The target is the phage protein Gp138 N-terminal domain-containing protein from Peptoniphilaceae.

Target sequence: MREQANRHANNFFEDFKKNIAGETNVCKMAKVVKFYPETMKVDVMPLPSEDNSMIINVPVATVRSKDFLIYYPLEADDIVILIFADNDTDNILLGEDSIETERGHDISDCICIGGITLLNDSLEVEEKDALVMQNISNTASITIKKDGDIKIKAKNFKVEAERIDLN

Starting minibinder sequence: PSEKFRRRNRRFVRVQRERLREMRRDPNPDLDYIEFSIRYLEGNLDMPRDLGLDDAEIRRLRDQARELLREVEELRRRQ

The predicted pose of the binder on its target:
Amino acid sequence: MREQANRHANNFFEDFKKNIAGETNVCKMAKVVKFYPETMKVDVMPLPSEDNSMIINVPVATVRSKDFLIYYPLEADDIVILIFADNDTDNILLGEDSIETERGHDISDCICIGGITLLNDSLEVEEKDALVMQNISNTASITIKKDGDIKIKAKNFKVEAERIDLN
Amino acid sequence: PSEKFRRRNRRFVRVQRERLREMRRDPNPDLDYIEFSIRYLEGNLDMPRDLGLDDAEIRRLRDQARELLREVEELRRRQ
Repeated sequence: MREQANRHANNFFEDFKKNIAGETNVCKMAKVVKFYPETMKVDVMPLPSEDNSMIINVPVATVRSKDFLIYYPLEADDIVILIFADNDTDNILLGEDSIETERGHDISDCICIGGITLLNDSLEVEEKDALVMQNISNTASITIKKDGDIKIKAKNFKVEAERIDLN
Repeated sequence: PSEKFRRRNRRFVRVQRERLREMRRDPNPDLDYIEFSIRYLEGNLDMPRDLGLDDAEIRRLRDQARELLREVEELRRRQ
């Protein structure tokens, strides 16, 4: 009687803890299913896919301020990180300073941060000790070196400017 | 669990309806993907009933998904 009551109490606490942990979304790895560049939204499948359901219309975090953006697309099968907000994001994503519902750490309130280089992927970086913007195949790049040199590699290079000053 | 399931599926339906509205103005919409995603919702609604949903809510969501699929077919005929 006393041992069986203790066993039931322990099972309840363990089940209660598992329920809280399973309902508190913090961070998930996911795979891109569809990217929407016009709105910077993504449909993603949290991994492993057998244990998860697809989340659609997730905002993509980019390097952005009011007047500036660094843009590059996400593609299907890219691996990304989902960060789940403490509170309901519906109104905040509309630019409003309010919370509509009592949701917390909800699976629908996530932001996407991408893309992750997988452990078995190898990168061909133009210069390992420099700041580089490049495509993955390394057929186009802009490199800023520590010594102050800038190198541009491209198949075609086009400049549109009102004025170009060369030494 | 069942309230999270309802919210997710209602949100899913709402987003797909909005996407279909925009596709009516798009000269080259990705109708195969949106059909896939609506059928993905249908598969979720066919799960065994350990989720606490009543049959009326599941039927409502299933009917909404079927309505959306009819809209996809209508758009295909216009292409």

All structures and binding effects described here come from computation, and none is an experimental measurement.

What happens when the binder takes Arg11→Gly, Val15→Ile and Leu41→Lys? In its first helix, Arg11 rests against target Ser108 and Val15 against target Ile56 and Asn57. Leu41, in the second helix, has no lasting target contact.

Prediction: The step is strongly deleterious, and the model finds no reliable binding pose. Glycine removes a contacting side chain and can weaken a helix, but any of the replacements could contribute.

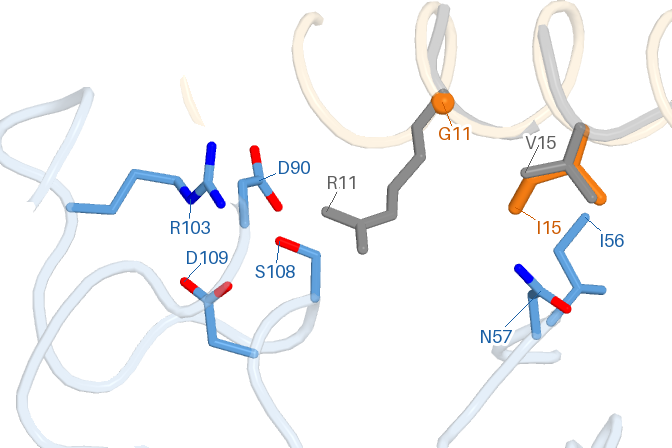
Arg11→Gly and Val15→Ile overlaid on the earlier pose near target Ile56, Asn57 and Ser108, with old side chains gray, new ones orange and target residues blue. These views use one predicted model apiece and draw its polar contacts as dashes; some don't hold up in repeat predictions, and the text doesn't count them.

How does the starting binder respond to Arg19→Ser, Tyr33→Phe and Tyr40→Lys? Arg19 hydrogen-bonds to and lies against target Tyr36, and forms a salt bridge with target Asp43. Tyr33 hydrogen-bonds to that same aspartate and touches target Val33 and Lys34. Tyr40 meets target Met45 and Met54, bonding to the latter's backbone.

Prediction: Computed binding drops sharply, with no credible pose. Losing both partners of target Asp43 along with the ring at binder position 40 is probably too much, though the effects cannot be separated.

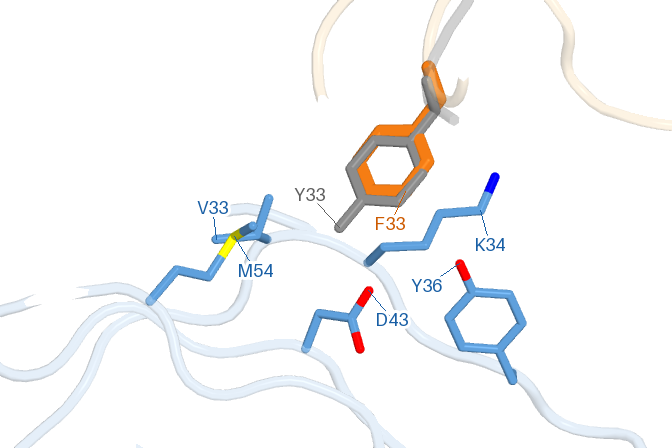
Tyr33→Phe overlaid on the earlier pose near target Val33, Lys34 and Asp43.

What does Asn44→Glu do alone? Asn44, in the binder's second helix, only grazes target Ser53.

Prediction: The replacement is beneficial and gives a new running best. Glu44 hydrogen-bonds to Ser53, plausibly because the longer side chain reaches its hydroxyl. Elsewhere, binder Tyr33 settles against target Asp43, while binder Phe12 loses touch with target Met54.

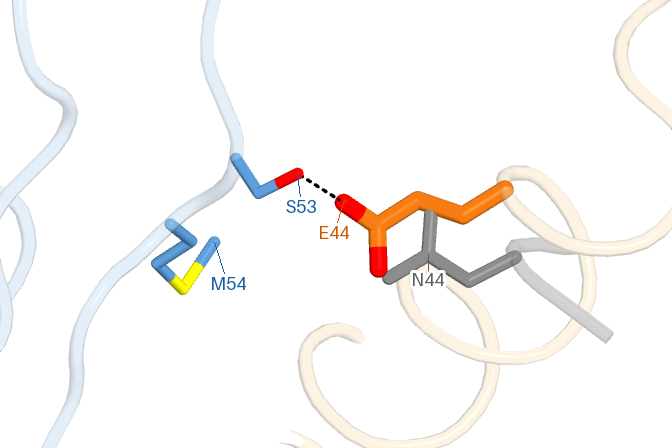
Asn44→Glu beside target Ser53 and Met54.

What about Glu44→Phe, which puts an aromatic ring in place of the binder's hydrogen-bond partner for target Ser53?

Prediction: Computed binding goes far down and no dependable pose emerges. A bulky, nonpolar ring may fit this spot poorly. Glu44 stays.

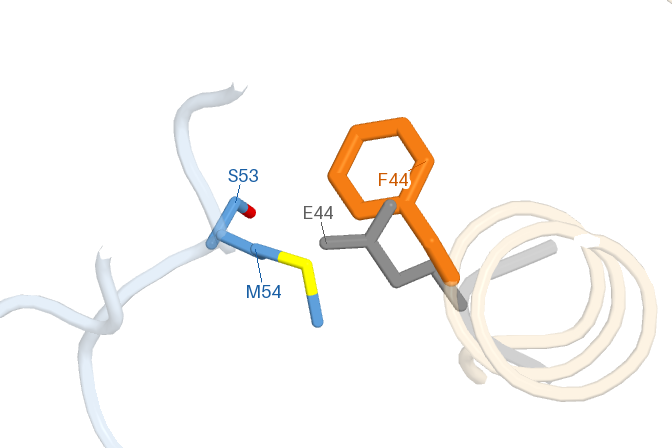
Glu44→Phe overlaid on the earlier pose near target Ser53 and Met54.

How do Arg8→Tyr, Gln16→Val and Ile34→Gln fare together? In the running best, Arg8 hydrogen-bonds to the backbone of target Met54 and touches target Ile107. Gln16 leans on target Ile56, and Ile34 has no regular partner on the target.

Prediction: Computed binding goes up, and all three are carried forward. Tyr8 keeps the backbone bond and lies against target Ser53, Val16 just brushes Ile56, and Gln34 hydrogen-bonds to target Tyr36. Binder Phe12 also regains target Met54. The added bond and the packing may both help, but no single replacement can be credited.

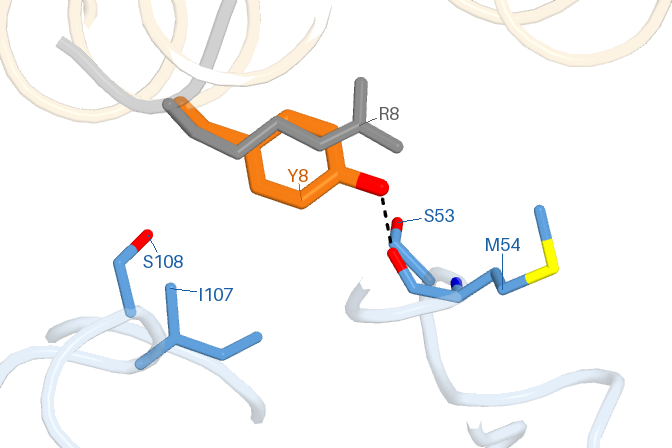
Arg8→Tyr near target Ser53, Met54 and Ile107, with the old binder overlaid on the new pose.

What follows from Asn9→Ser, Val15→Ile and Pro48→Val? Val15 sits against target Ile56 and Asn57, whereas Asn9 and the loop residue Pro48 make no consistent target contact.

Prediction: The combination is highly deleterious and leaves the pose uncertain, so it is discarded. The contacts do not explain this well. Replacing a loop proline might disturb the binder's own shape.

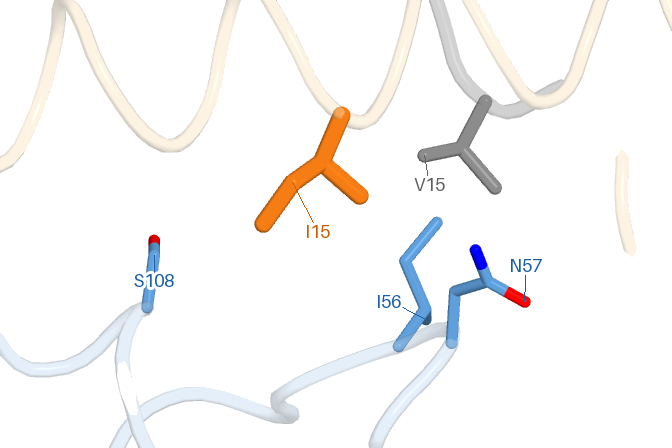
Val15→Ile overlaid on the earlier pose near target Ile56 and Asn57.

What is the effect of Tyr33→Phe by itself? The binder's Tyr33 rests on target Val33, Lys34 and Asp43 and hydrogen-bonds to Asp43.

Prediction: Computed binding falls steeply and the binder shifts position. Phe33 still touches Val33 and Lys34 but loses Asp43 altogether. Since only a hydroxyl is removed, its bond to the aspartate appears to anchor the pose. Tyr33 is retained.

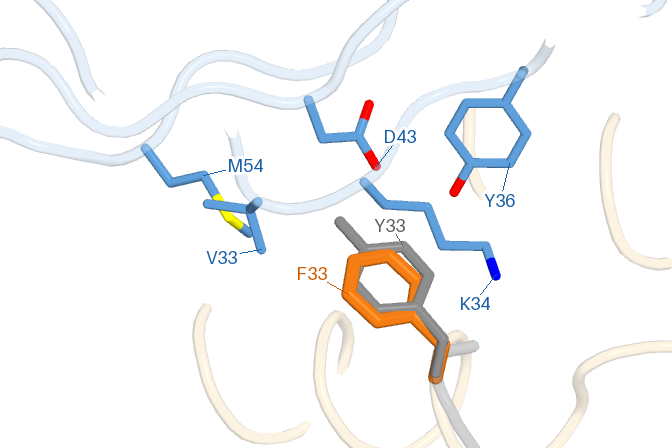
Tyr33→Phe beside target Val33, Lys34 and Asp43.

And Glu44→Gln, which gives the binder residue hydrogen-bonded to target Ser53 an uncharged side chain of the same length?

Prediction: The replacement is about neutral, and the running best keeps Glu44. Gln44 gives up the Ser53 bond and lies against target Phe16 instead. Neither the charge nor that bond seems essential, perhaps because the new contact compensates.

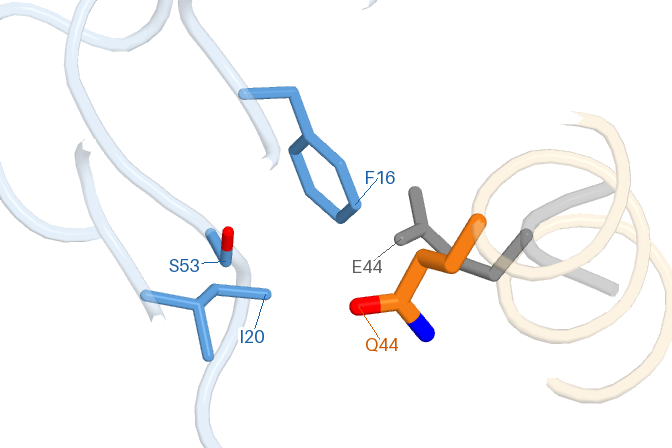
Glu44→Gln with target Phe16, Ile20 and Ser53.

What comes of Lys4→Gly, Val15→Ile and Leu20→Val in the binder's first helix? Lys4 skims target Ile20 and Ala21, Val15 contacts target Ile56 and Asn57, and Leu20 has no persistent target contact.

Prediction: This step is beneficial and becomes the running best. Gly4 lightly touches target Asp106 and Ile107, Ile15 keeps the valine's partners, and Val20 remains without any. Binder Arg7 gains a salt bridge to target Asp109, binder Tyr8 reaches target Ile107, and binder Arg49 hydrogen-bonds to target Ser53. The helix may be seating more snugly, though the cause is not isolated. Ile15 is evidently acceptable here, which suggests that its companions or the surrounding sequence mattered in the earlier losses.

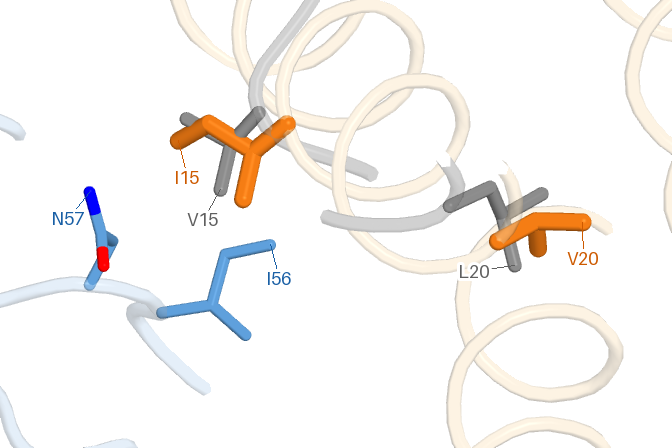
Val15→Ile and Leu20→Val, with target Ile56 and Asn57.

How does the binder handle Arg7→Glu, Arg19→Leu and Glu44→Arg? Arg7 forms salt bridges with target Asp90, Asp106 and Asp109 while lying against the like-charged target Arg103. Arg19 engages target Tyr36 and Asp43, and Glu44 bonds to target Ser53.

Prediction: Computed binding goes down heavily, without a trustworthy pose. Glu7 would face a cluster of aspartates and Leu19 cannot form a salt bridge, so mismatched charge is a likely contributor. None of these replacements is kept.

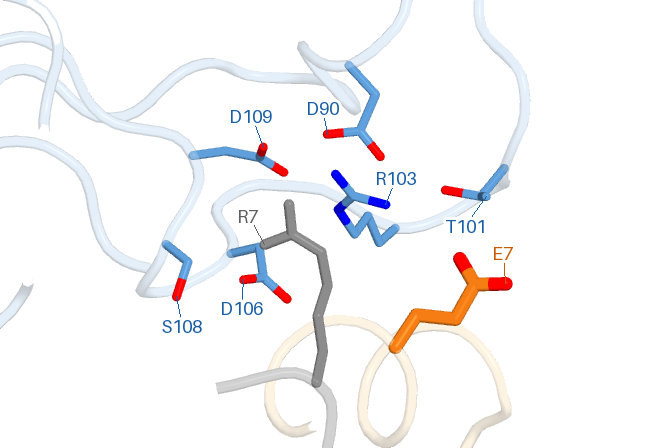
Arg7→Glu overlaid on the earlier pose near target Asp90, Arg103, Asp106 and Asp109.

What if the binder instead takes Tyr8→Met, Arg19→Gln and Glu44→Asp? Tyr8 touches target Ser53, Met54 and Ile107 and bonds to the Met54 backbone. Arg19 holds target Tyr36 and Asp43, and Glu44 holds target Ser53.

Prediction: The set is severely deleterious, and the model cannot place the binder with confidence. Methionine lacks the hydroxyl, glutamine the charge and aspartate the reach of the residues they replace. Any of these could matter, and the running best stands.

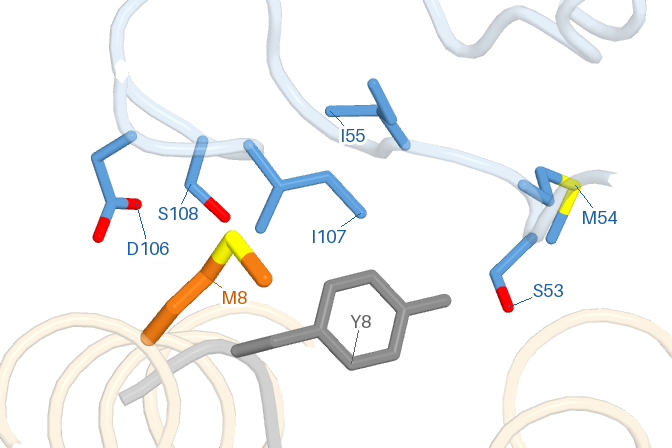
Tyr8→Met overlaid on the earlier pose near target Ser53, Met54 and Ile107.

Where do Arg11→Tyr, Ile15→Thr and Glu44→Lys lead? Arg11 now hydrogen-bonds to the backbone of target Ile56 and Asn57 and touches target Ser108. Ile15 rests on Ile56 and Asn57, while Glu44 bonds to target Ser53.

Prediction: Computed binding is much lower, with no settled pose, and the step is dropped. Tyrosine is unlikely to reproduce arginine's backbone bonds and threonine offers less nonpolar surface, but the charge reversal at binder position 44 may also play a part.

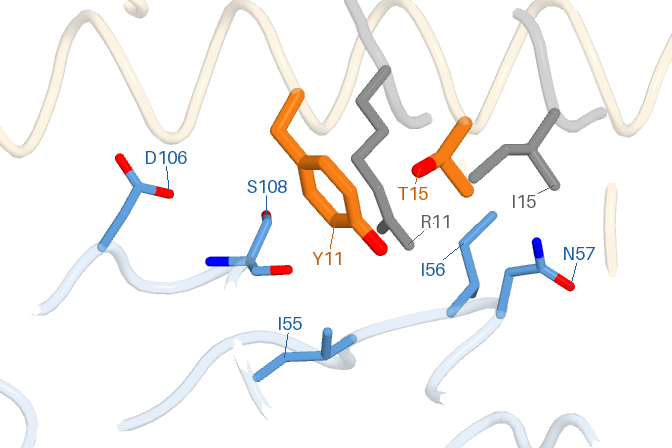
Arg11→Tyr and Ile15→Thr overlaid on the earlier pose near target Ile56, Asn57 and Ser108.

What does Ile15→Leu do on its own? It exchanges the binder residue lying against target Ile56 and Asn57 for an isomer.

Prediction: The replacement is strongly deleterious and yields no convincing pose, so Ile15 remains. Valine and isoleucine both branch next to the backbone, while leucine branches farther out, so shape seems to matter here beyond hydrophobicity.

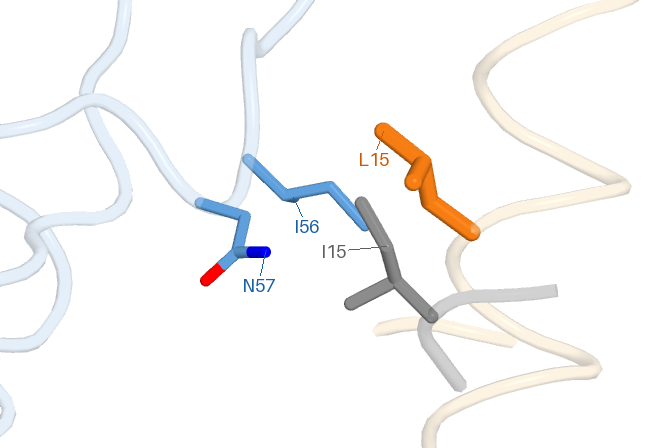
Ile15→Leu beside target Ile56 and Asn57.

How does Tyr40→Phe turn out? The binder's Tyr40 lies against target Met54 and hydrogen-bonds to its backbone.

Prediction: Computed binding declines greatly and the pose becomes unreliable. The ring is preserved, which points to the hydroxyl's backbone bond as the missing piece. Tyr40 stays.

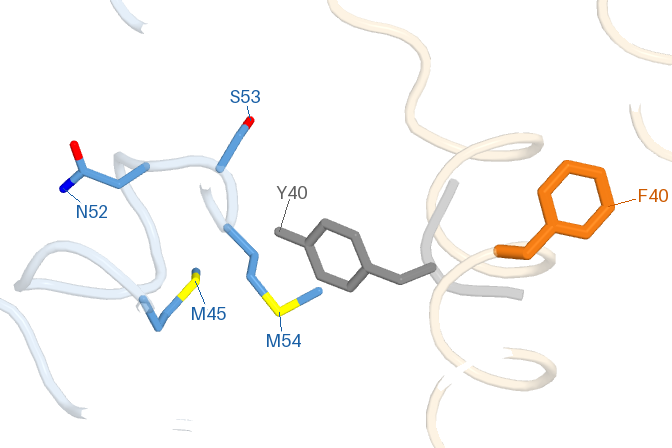
Tyr40→Phe overlaid on the earlier pose near target Met45, Ser53 and Met54.

What results from Tyr8→Glu, Arg19→Phe and Tyr33→Ile? Binder Tyr8 bonds to the target's Met54 backbone and touches Ser53, Met54 and Ile107. Binder Arg19 and Tyr33 both bind target Asp43, with Arg19 also on target Tyr36 and Tyr33 on target Val33 and Lys34.

Prediction: The effect is deeply deleterious, with no well-defined pose. Neither Phe19 nor Ile33 can hydrogen-bond to Asp43 through its side chain, and Glu8 removes a packing ring. The earlier Tyr33→Phe result suggests that losing that hydroxyl could be enough.

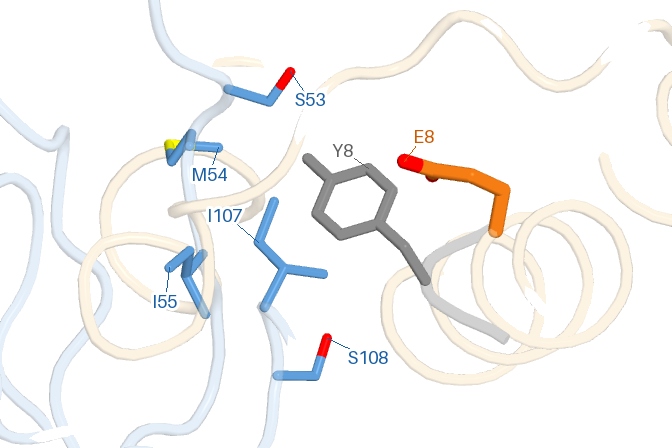
Tyr8→Glu overlaid on the earlier pose near target Ser53, Met54 and Ile107.

The best design overall therefore carries Lys4→Gly, Arg8→Tyr, Val15→Ile, Gln16→Val, Leu20→Val, Ile34→Gln and Asn44→Glu. Its predicted binding is far better than that of the start, and its interface is modelled with confidence.

Final sequence: PSEGFRRYNRRFVRIVRERVREMRRDPNPDLDYQEFSIRYLEGELDMPRDLGLDDAEIRRLRDQARELLREVEELRRRQ

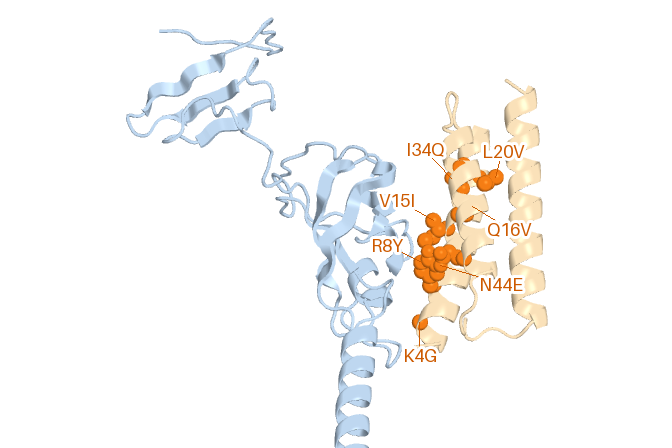
The final complex, with the target pale blue, the binder pale orange and side chains that differ from the start as orange spheres.

What does this target want from a binder? The predictions most clearly favor tyrosines at binder positions 33 and 40, bonding to target Asp43 and the Met54 backbone, and a nonpolar residue branched near the backbone at position 15, against target Ile56 and Asn57. At binder position 44 they favor glutamate, which bonds to target Ser53, or equally glutamine.

The modelled interface also uses binder Arg7 at the target's Asp90, Asp106 and Asp109, Arg11 at its Ile56 and Asn57 backbone, and Arg19 at its Tyr36 and Asp43. These arginines are replaced only in combinations, so their individual worth is less certain. Binder Tyr8, Phe12 and Phe36 gather around target Met54, while in the binder's loops Asp30 pairs with target Lys34 and Arg49 with target Ser53.

The predictions argue against phenylalanine at binder positions 33, 40 or 44, leucine at 15 and, more tentatively, removing or reversing the arginines' charges. Even conservative replacements can be costly here when they delete a hydroxyl or move a branch.